Designing a minibinder against a bacterial DUF507 family protein

Target, a DUF507 family protein: MEKYPEQSIAEKINKIVEETFKMIKDLEENKRIKILGTEEEIKKKLGLMFKKESEKKVEKDKSIWEASVAVREFLENALSEGLLEIQGESSEEKETNHTLLIERIKNNIYKFRSYWQF

Starting binder: SKREKRLIKMVLDANADLMKLMKFDKKNVAEVEKYVIKLAKEGKSAAQVIKLGSQLIMEIGLKKEEEAKNQ

The predicted pose of the binder on its target:
């Protein structure tokens, strides 16, 4: 836990957005995906996703299903808008990289929900 | 086997930060590795192994969190 006892939800969102974008850049460095949009465009969509997640957290649970839906919505939008592209020399490799991206983002939703340490 | 080792590495690397955050011990990691080997022997694709292996990691982590609340 951090020494500072309180962070606003906006500060927590900004922190996890930065961390998630850094992870996306790491995946690009490893040739799993290609970043086609601007940092601002991608972070804006990540911010919307995490904001929506913070609103659900008030009522509820840590359902794996709900996290999967949130990630798939983000990714469908980012891919359809041409902000990200899944890389791979075969359909199997593309499927692997697509799944890897989904699971990495999903893990950050759980980090946001449960434990936040940096 | 070589494939099994490669798949274990992919699952563990993909989830390294989460496992550190949730304080996975050697028993937790061994459970994940055993499951990945089982999936590989069943002929699951790399995508399936990553998805299912990551799902087990999250389930273990949530269980550890619940146990911590009861202490």
């Amino acid at each position: 836990m951090e020494k500072y006892p309180e962070q606003s939800i906006a500060e927590k969102i900004n922190k996890i957005v930065e961390e998630t974008f850094k992870m996306i850049k790491d995946l690009e460095e490893n040739k799993r995906i290609k970043i086609l949009g601007t940092e601002e465009e991608i972070k804006k969509k990540l911010g919307l996703m995490f904001k929506k997640e913070s609103e659900k957290k008030v009522e509820k649970d840590k359902s794996i299903w709900e996290a999967s839906v949130a990630v798939r919505e983000f990714l469908e939008n980012a891919l359809s808008e041409g902000l990200l592209e899944i890389q791979g020399e075969s359909s199997e490799e593309k499927e692997t990289n697509h799944t890897l991206l989904i699971e990495r983002i999903k893990n950050n939703i759980y980090k946001f929900r449960s434990y936040w340490q940096f | 086997s070589k494939r099994e080792k490669r798949l274990i590495k992919m699952v563990l690397d993909a989830n390294a930060d989460l496992m550190k955050l949730m304080k996975f011990d050697k028993k937790n990691v061994a459970e994940v590795e055993k499951y990945v080997i089982k999936l590989a022997k069943e002929g699951k694709s790399a995508a399936q192994v990553i998805k299912l292996g990551s799902q087990l990691i999250m389930e273990i982590g949530l269980k550890k969190e619940e146990e911590a609340k009861n202490q």

Every structure here is computed, and every statement about binding is inferred from those models rather than measured.

Design 1. What does A46E, in the binder's third helix, do? Prediction: It outperforms the starting sequence in silico. Alanine only rests against target T96, whereas glutamate keeps that contact and adds a hydrogen bond. A threonine offers both a methyl group and a hydroxyl, and engaging its polar side probably explains the gain. This design becomes the parent sequence.

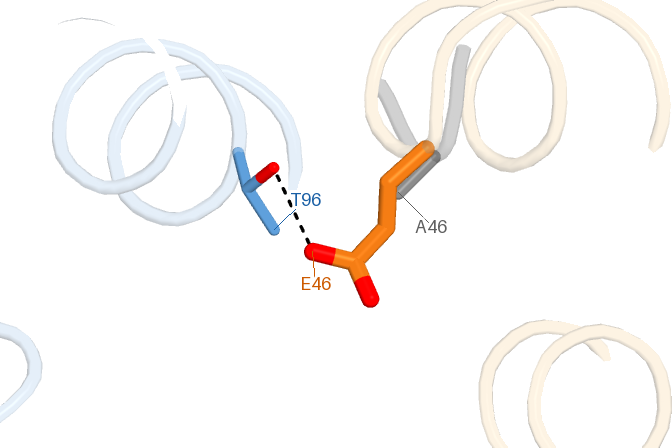
A46E beside target T96, with the old side chain gray, the new one orange and target residues blue. Throughout, dashed lines are the polar contacts of just the one model drawn; a bond that most other predictions lack is treated as absent in the text.

Design 2. Does a glutamate also suit the first helix, as L21E? Prediction: Computed affinity holds about level. Leucine lies against target K111, while glutamate only grazes K111 and S114 and forms no salt bridge. That packing seems dispensable, and the parent sequence stays.

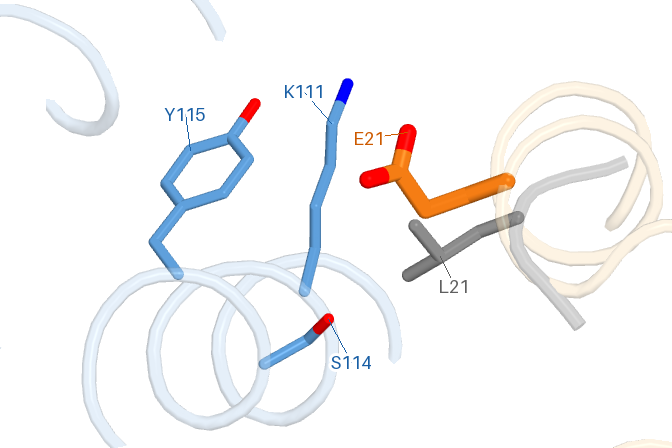
L21E with target K111, S114 and Y115.

Design 3. What happens with E66D, near the end of the third helix? Prediction: The design performs much like the parent sequence in silico and is not adopted. Glutamate forms a salt bridge with target K60. Aspartate has the same charge but less reach, and finds no lasting partner.

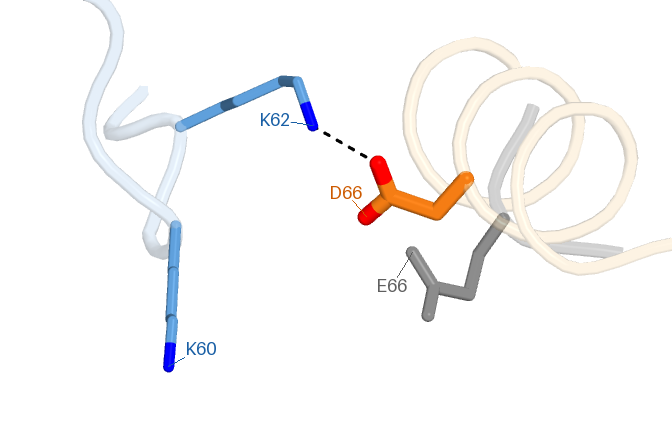
E66D with target K60 and K62.

Design 4. And if the charge is removed altogether, with E66A? Prediction: No real change in affinity is expected. Alanine also gives up the bridge to target K60, so both swaps suggest that this pairing contributes little, perhaps because water solvates the two charges well. The binder keeps E66.

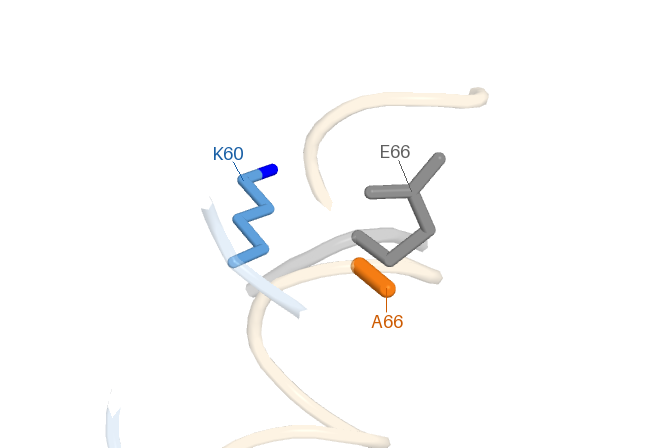
E66A with target K60.

Design 5. How does K69P, close to the binder's C-terminus, fare? Prediction: The swap is computed to be neutral and is left behind. Neither lysine nor proline holds a steady contact with the target. Proline disrupts helices, but so near the chain's end there is probably little to disturb.

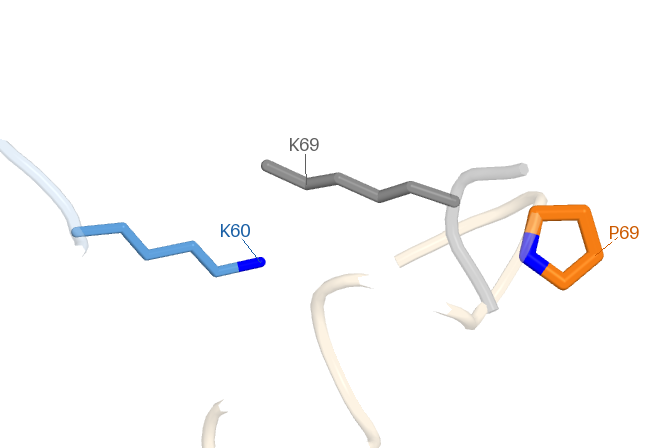
K69P with target K60.

Design 6. What comes of L21S+E46I+I50F+E66D? Prediction: The design underperforms badly in silico, with no reliable binding arrangement, and is dropped. In the parent sequence, binder L21 meets target K111, E46 bonds to target T96, I50 sits against target T99, and E66 pairs with target K60. E66D is neutral alone, but isoleucine cannot make the T96 hydrogen bond, and phenylalanine may crowd T99. No single swap can be blamed.

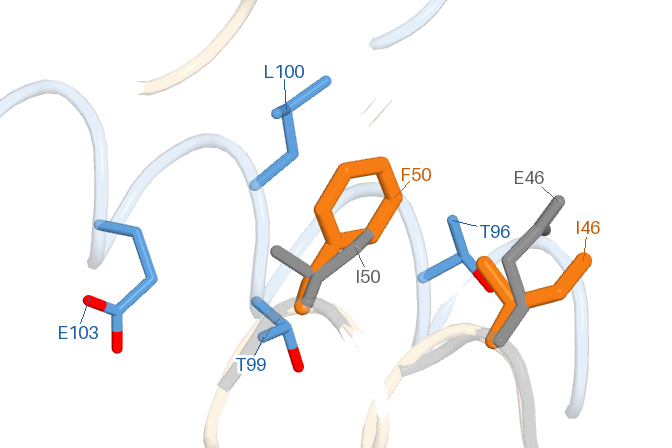
I50F and E46I laid onto the parent's pose, with target T96, T99, L100 and E103.

Design 7. What about shortening another acid in the third helix, with E65D? Prediction: Expected affinity is essentially unchanged. Glutamate just brushes target F118, whereas aspartate forms a salt bridge with target K60. Elsewhere, the backbone of binder A14 loses its hydrogen bond to target N107. The changes may cancel, or both may matter little. The parent sequence stands.

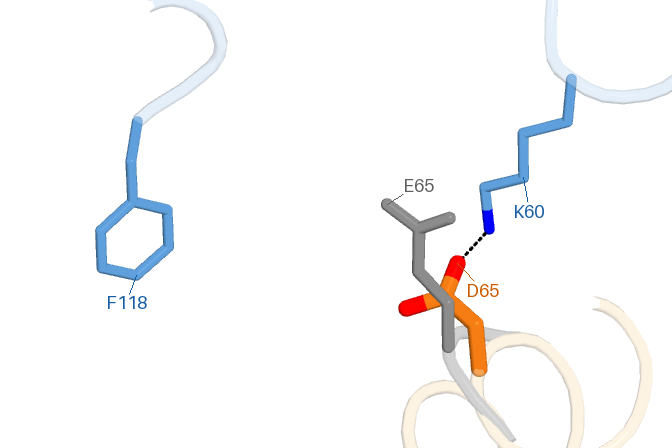
E65D with target K60 and F118.

Design 8. How does the middle of the third helix take S54H? Prediction: Predicted affinity falls, so serine stays. Serine nestles against target E103, and histidine keeps that contact while adding hydrogen bonds to target E103 and N107. The contacts alone do not explain the loss, though the ring may be too bulky where the two proteins approach closely.

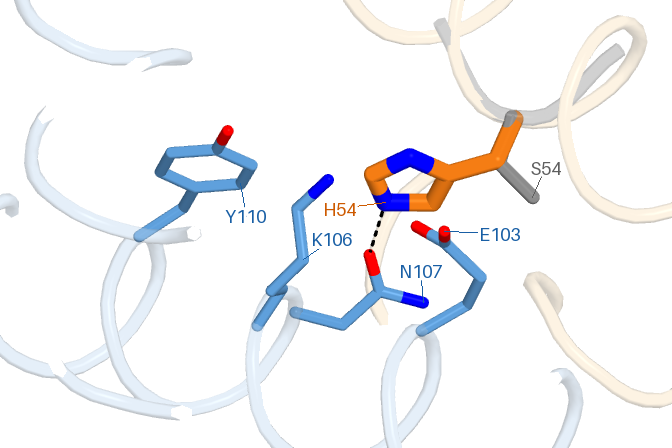
S54H with target E103, K106, N107 and Y110.

Design 9. What is the effect of L21V+I50K+K51P+L62K? Prediction: The combination is computed to be highly unfavorable, and the model cannot place the binder with confidence. Lysines replace binder I50 and L62, which lie against target T99 and I64, putting charges where nonpolar groups fit. Proline removes the like-charge pairing of binder K51 with target R72 but may kink the helix, and valine shortens the side chain facing target K111. These effects cannot be separated, and none of the swaps is kept.

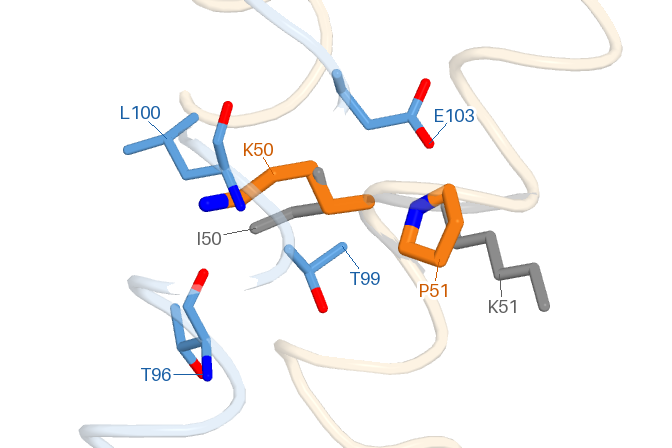
I50K and K51P laid onto the parent's pose, with target T96, T99, L100 and E103.

Design 10. What does M58K do in the third helix? Prediction: It is expected to enhance affinity. Methionine leans on target I64 and Y110. Lysine's long hydrocarbon stem preserves that packing and extends it to target K106, while its amine forms a salt bridge with target E103 and a hydrogen bond to target N107. These additions apparently outweigh the nearby positive charge of K106. This is the new parent sequence.

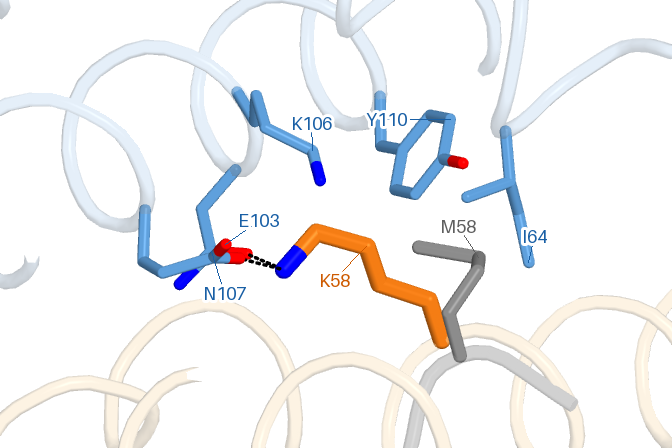
M58K with target I64, E103, K106, N107 and Y110.

Design 11. Where does D17P+I50V+E65A+E66A lead? Prediction: Predicted affinity falls steeply, and the design is set aside. Binder position 17 trades a faint touch on target K111 for contact with target N107, and binder K58 loses its hydrogen bond to N107. Valine still reaches target T99 and L100, as isoleucine does. The alanines shed only glancing contacts, with target S114, Q117, F118 and K60. A proline distorting the first helix is a plausible cause, but it is not tested alone.

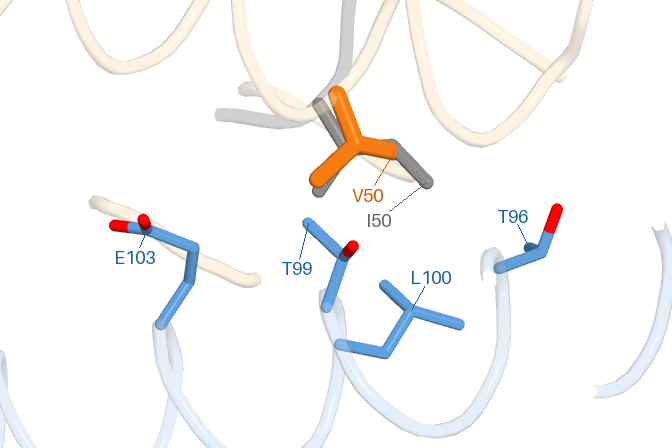
I50V with target T96, T99, L100 and E103.

Design 12. How does A14I+L18T+M22F+K58L compare? Prediction: It is predicted to bind better, and becomes the parent sequence. Binder A14 offers a backbone hydrogen bond to target N107, whereas isoleucine settles against target L100 and R104. Threonine replaces leucine's packing against target N107 and Y110 with a hydrogen bond to N107. Phenylalanine skims Y110, where methionine has no steady contact. Binder L58 keeps lysine's packing with target I64, K106 and Y110, losing both the polar bonds and the repulsion. Meanwhile, binder L21 shifts from target K111 to S114, and binder I50 leaves L100. The gain belongs to the swaps as a group.

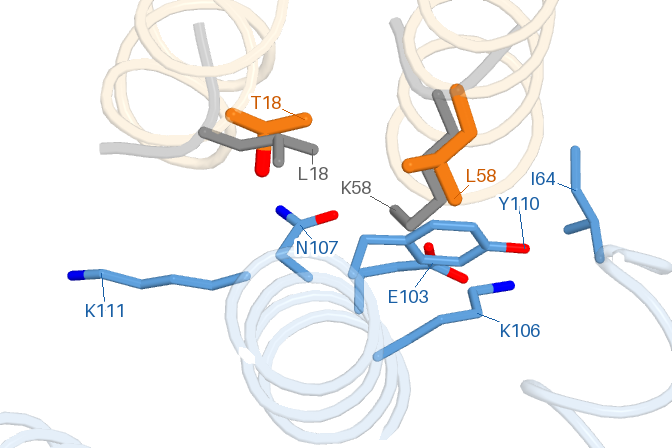
K58L and L18T with target I64, E103, K106, N107, Y110 and K111.

Design 13. What follows from I14E+A47V+L58M+L62F? Prediction: The design is predicted to bind far worse, with no dependable docking, and is discarded. Glutamate brings a charge to the spot where binder I14 covers target L100 and R104. Valine enlarges the residue against target E95, while methionine and phenylalanine reshape the contact with target I64 and Y110. Methionine occupies position 58 in the starting binder, so the other swaps seem likelier causes.

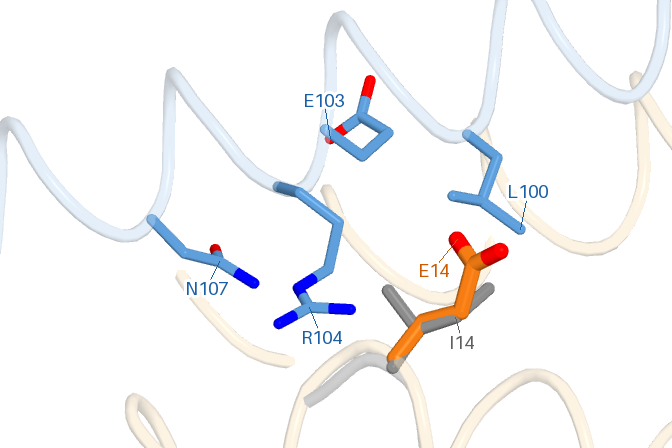
I14E laid onto the parent's pose, with target L100, E103, R104 and N107.

Design 14. And I14E+T18S+L21I+E59F? Prediction: These swaps are expected to reduce affinity sharply, again leaving the complex uncertain, and are not retained. In the parent sequence, binder T18 bonds to target N107, L21 meets target S114, and E59 grazes target I64. Sharing I14E with the previous design hints that a carboxylate suits target L100 poorly despite the adjacent R104, though neither design isolates it.

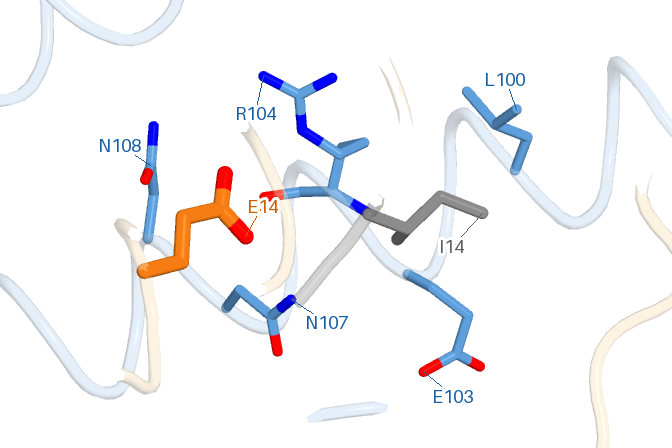
I14E laid onto the parent's pose, with target L100, E103, R104, N107 and N108.

Design 15. What happens with S54Y? Prediction: It strongly underperforms the parent sequence in silico, and no credible bound arrangement emerges. Tyrosine is far larger than the serine tucked against target E103. Together with the histidine result, this suggests there is little room here. Serine remains.

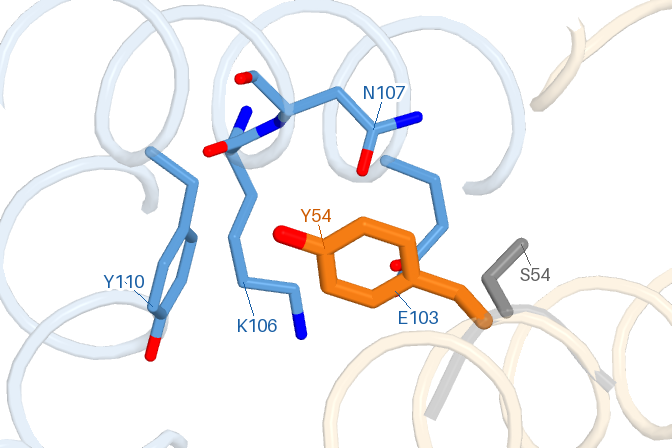
S54Y laid onto the parent's pose, with target E103, K106, N107 and Y110.

Design 16. How does the first helix respond to L21Y? Prediction: The swap is computed to be unfavorable and is not kept. Leucine and tyrosine both rest against target S114, so the contacts leave the loss unexplained. Since glutamate is tolerated in an earlier parent sequence, the rigid ring may be the trouble.

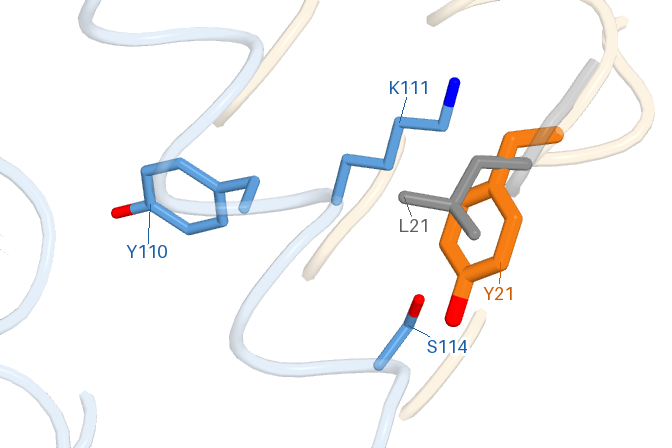
L21Y with target Y110, K111 and S114.

Design 17. What does K69Q change? Prediction: Computed affinity hardly moves. Binder K69 now lies near the like-charged target K62, and glutamine removes that pairing without making a stable contact. Any repulsion at the binder's tip is probably weak, and the parent sequence is unchanged.

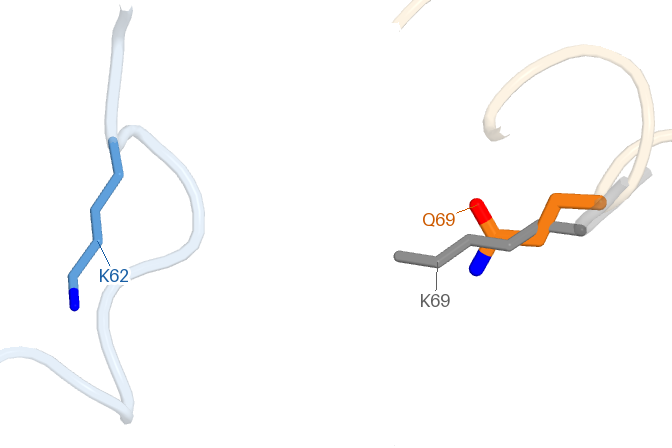
K69Q with target K62.

Design 18. What about I14Q on its own? Prediction: The design is predicted to bind worse, so isoleucine stays. Glutamine still touches target L100, hydrogen-bonds to its backbone and to target R104, and binder I50 regains contact with L100. However, isoleucine's packing against R104 is gone. Nonpolar coverage seems worth more here than polar bonds, which must compete with water.

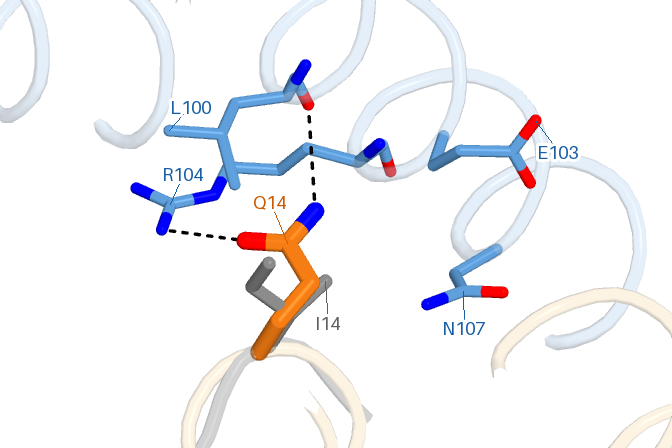
I14Q with target L100, E103, R104 and N107.

Design 19. What is the result of I50A? Prediction: Predicted affinity falls, and the swap is rejected. Isoleucine sits firmly against target T99, while alanine only skims target T99, L100 and E103. Binder E46 also loses its hydrogen bond to target T96. New contacts from binder M10 to target L100, and a salt bridge from binder D17 to target K111, apparently do not compensate.

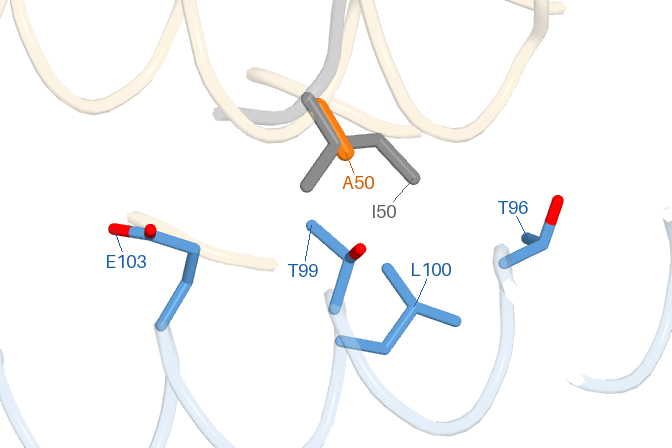
I50A with target T96, T99, L100 and E103.

The best sequence overall is design 12, which carries A14I+L18T+M22F+A46E+M58L relative to the start. It far outperforms the starting binder in silico, and its interface is modelled with confidence.

Final binder: SKREKRLIKMVLDINADTMKLFKFDKKNVAEVEKYVIKLAKEGKSEAQVIKLGSQLILEIGLKKEEEAKNQ

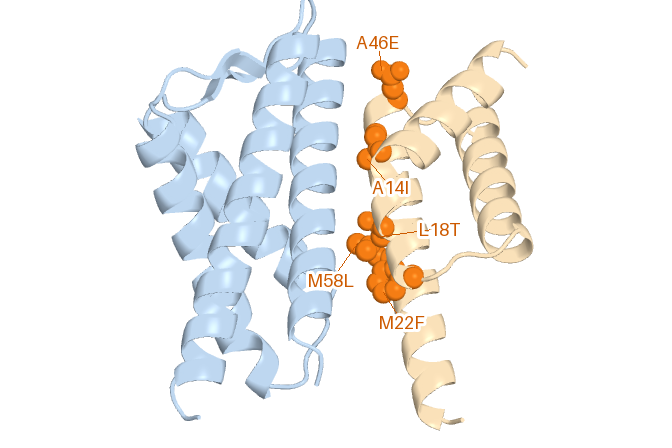
The final complex, with the target pale blue, the binder pale orange and the side chains that differ from the start as orange spheres.

What does this target want from a binder? The predictions favor nonpolar packing from the first and third helices, supported by well-placed hydrogen bonds. Binder positions 14 and 50 do best with isoleucine, against target L100 and R104 and against target T99, respectively. Leucines at binder 58 and 62 cover target I64 and Y110, though 58 also accepts lysine with its long stem. Binder E46 suits the hydroxyl of target T96, while binder N15 and T18 hydrogen-bond to target N107. Binder position 54, facing target E103, appears to need a small residue such as serine.

The predictions disfavor rings at binder 54, tyrosine at 21, glutamine at 14 and alanine at 50. More tentatively, since the evidence comes from combined swaps, they argue against charges at 14, 50 and 62 and prolines within the helices. Adjusting charge pairs between the binder's tail and target K60 or K62 makes little computed difference.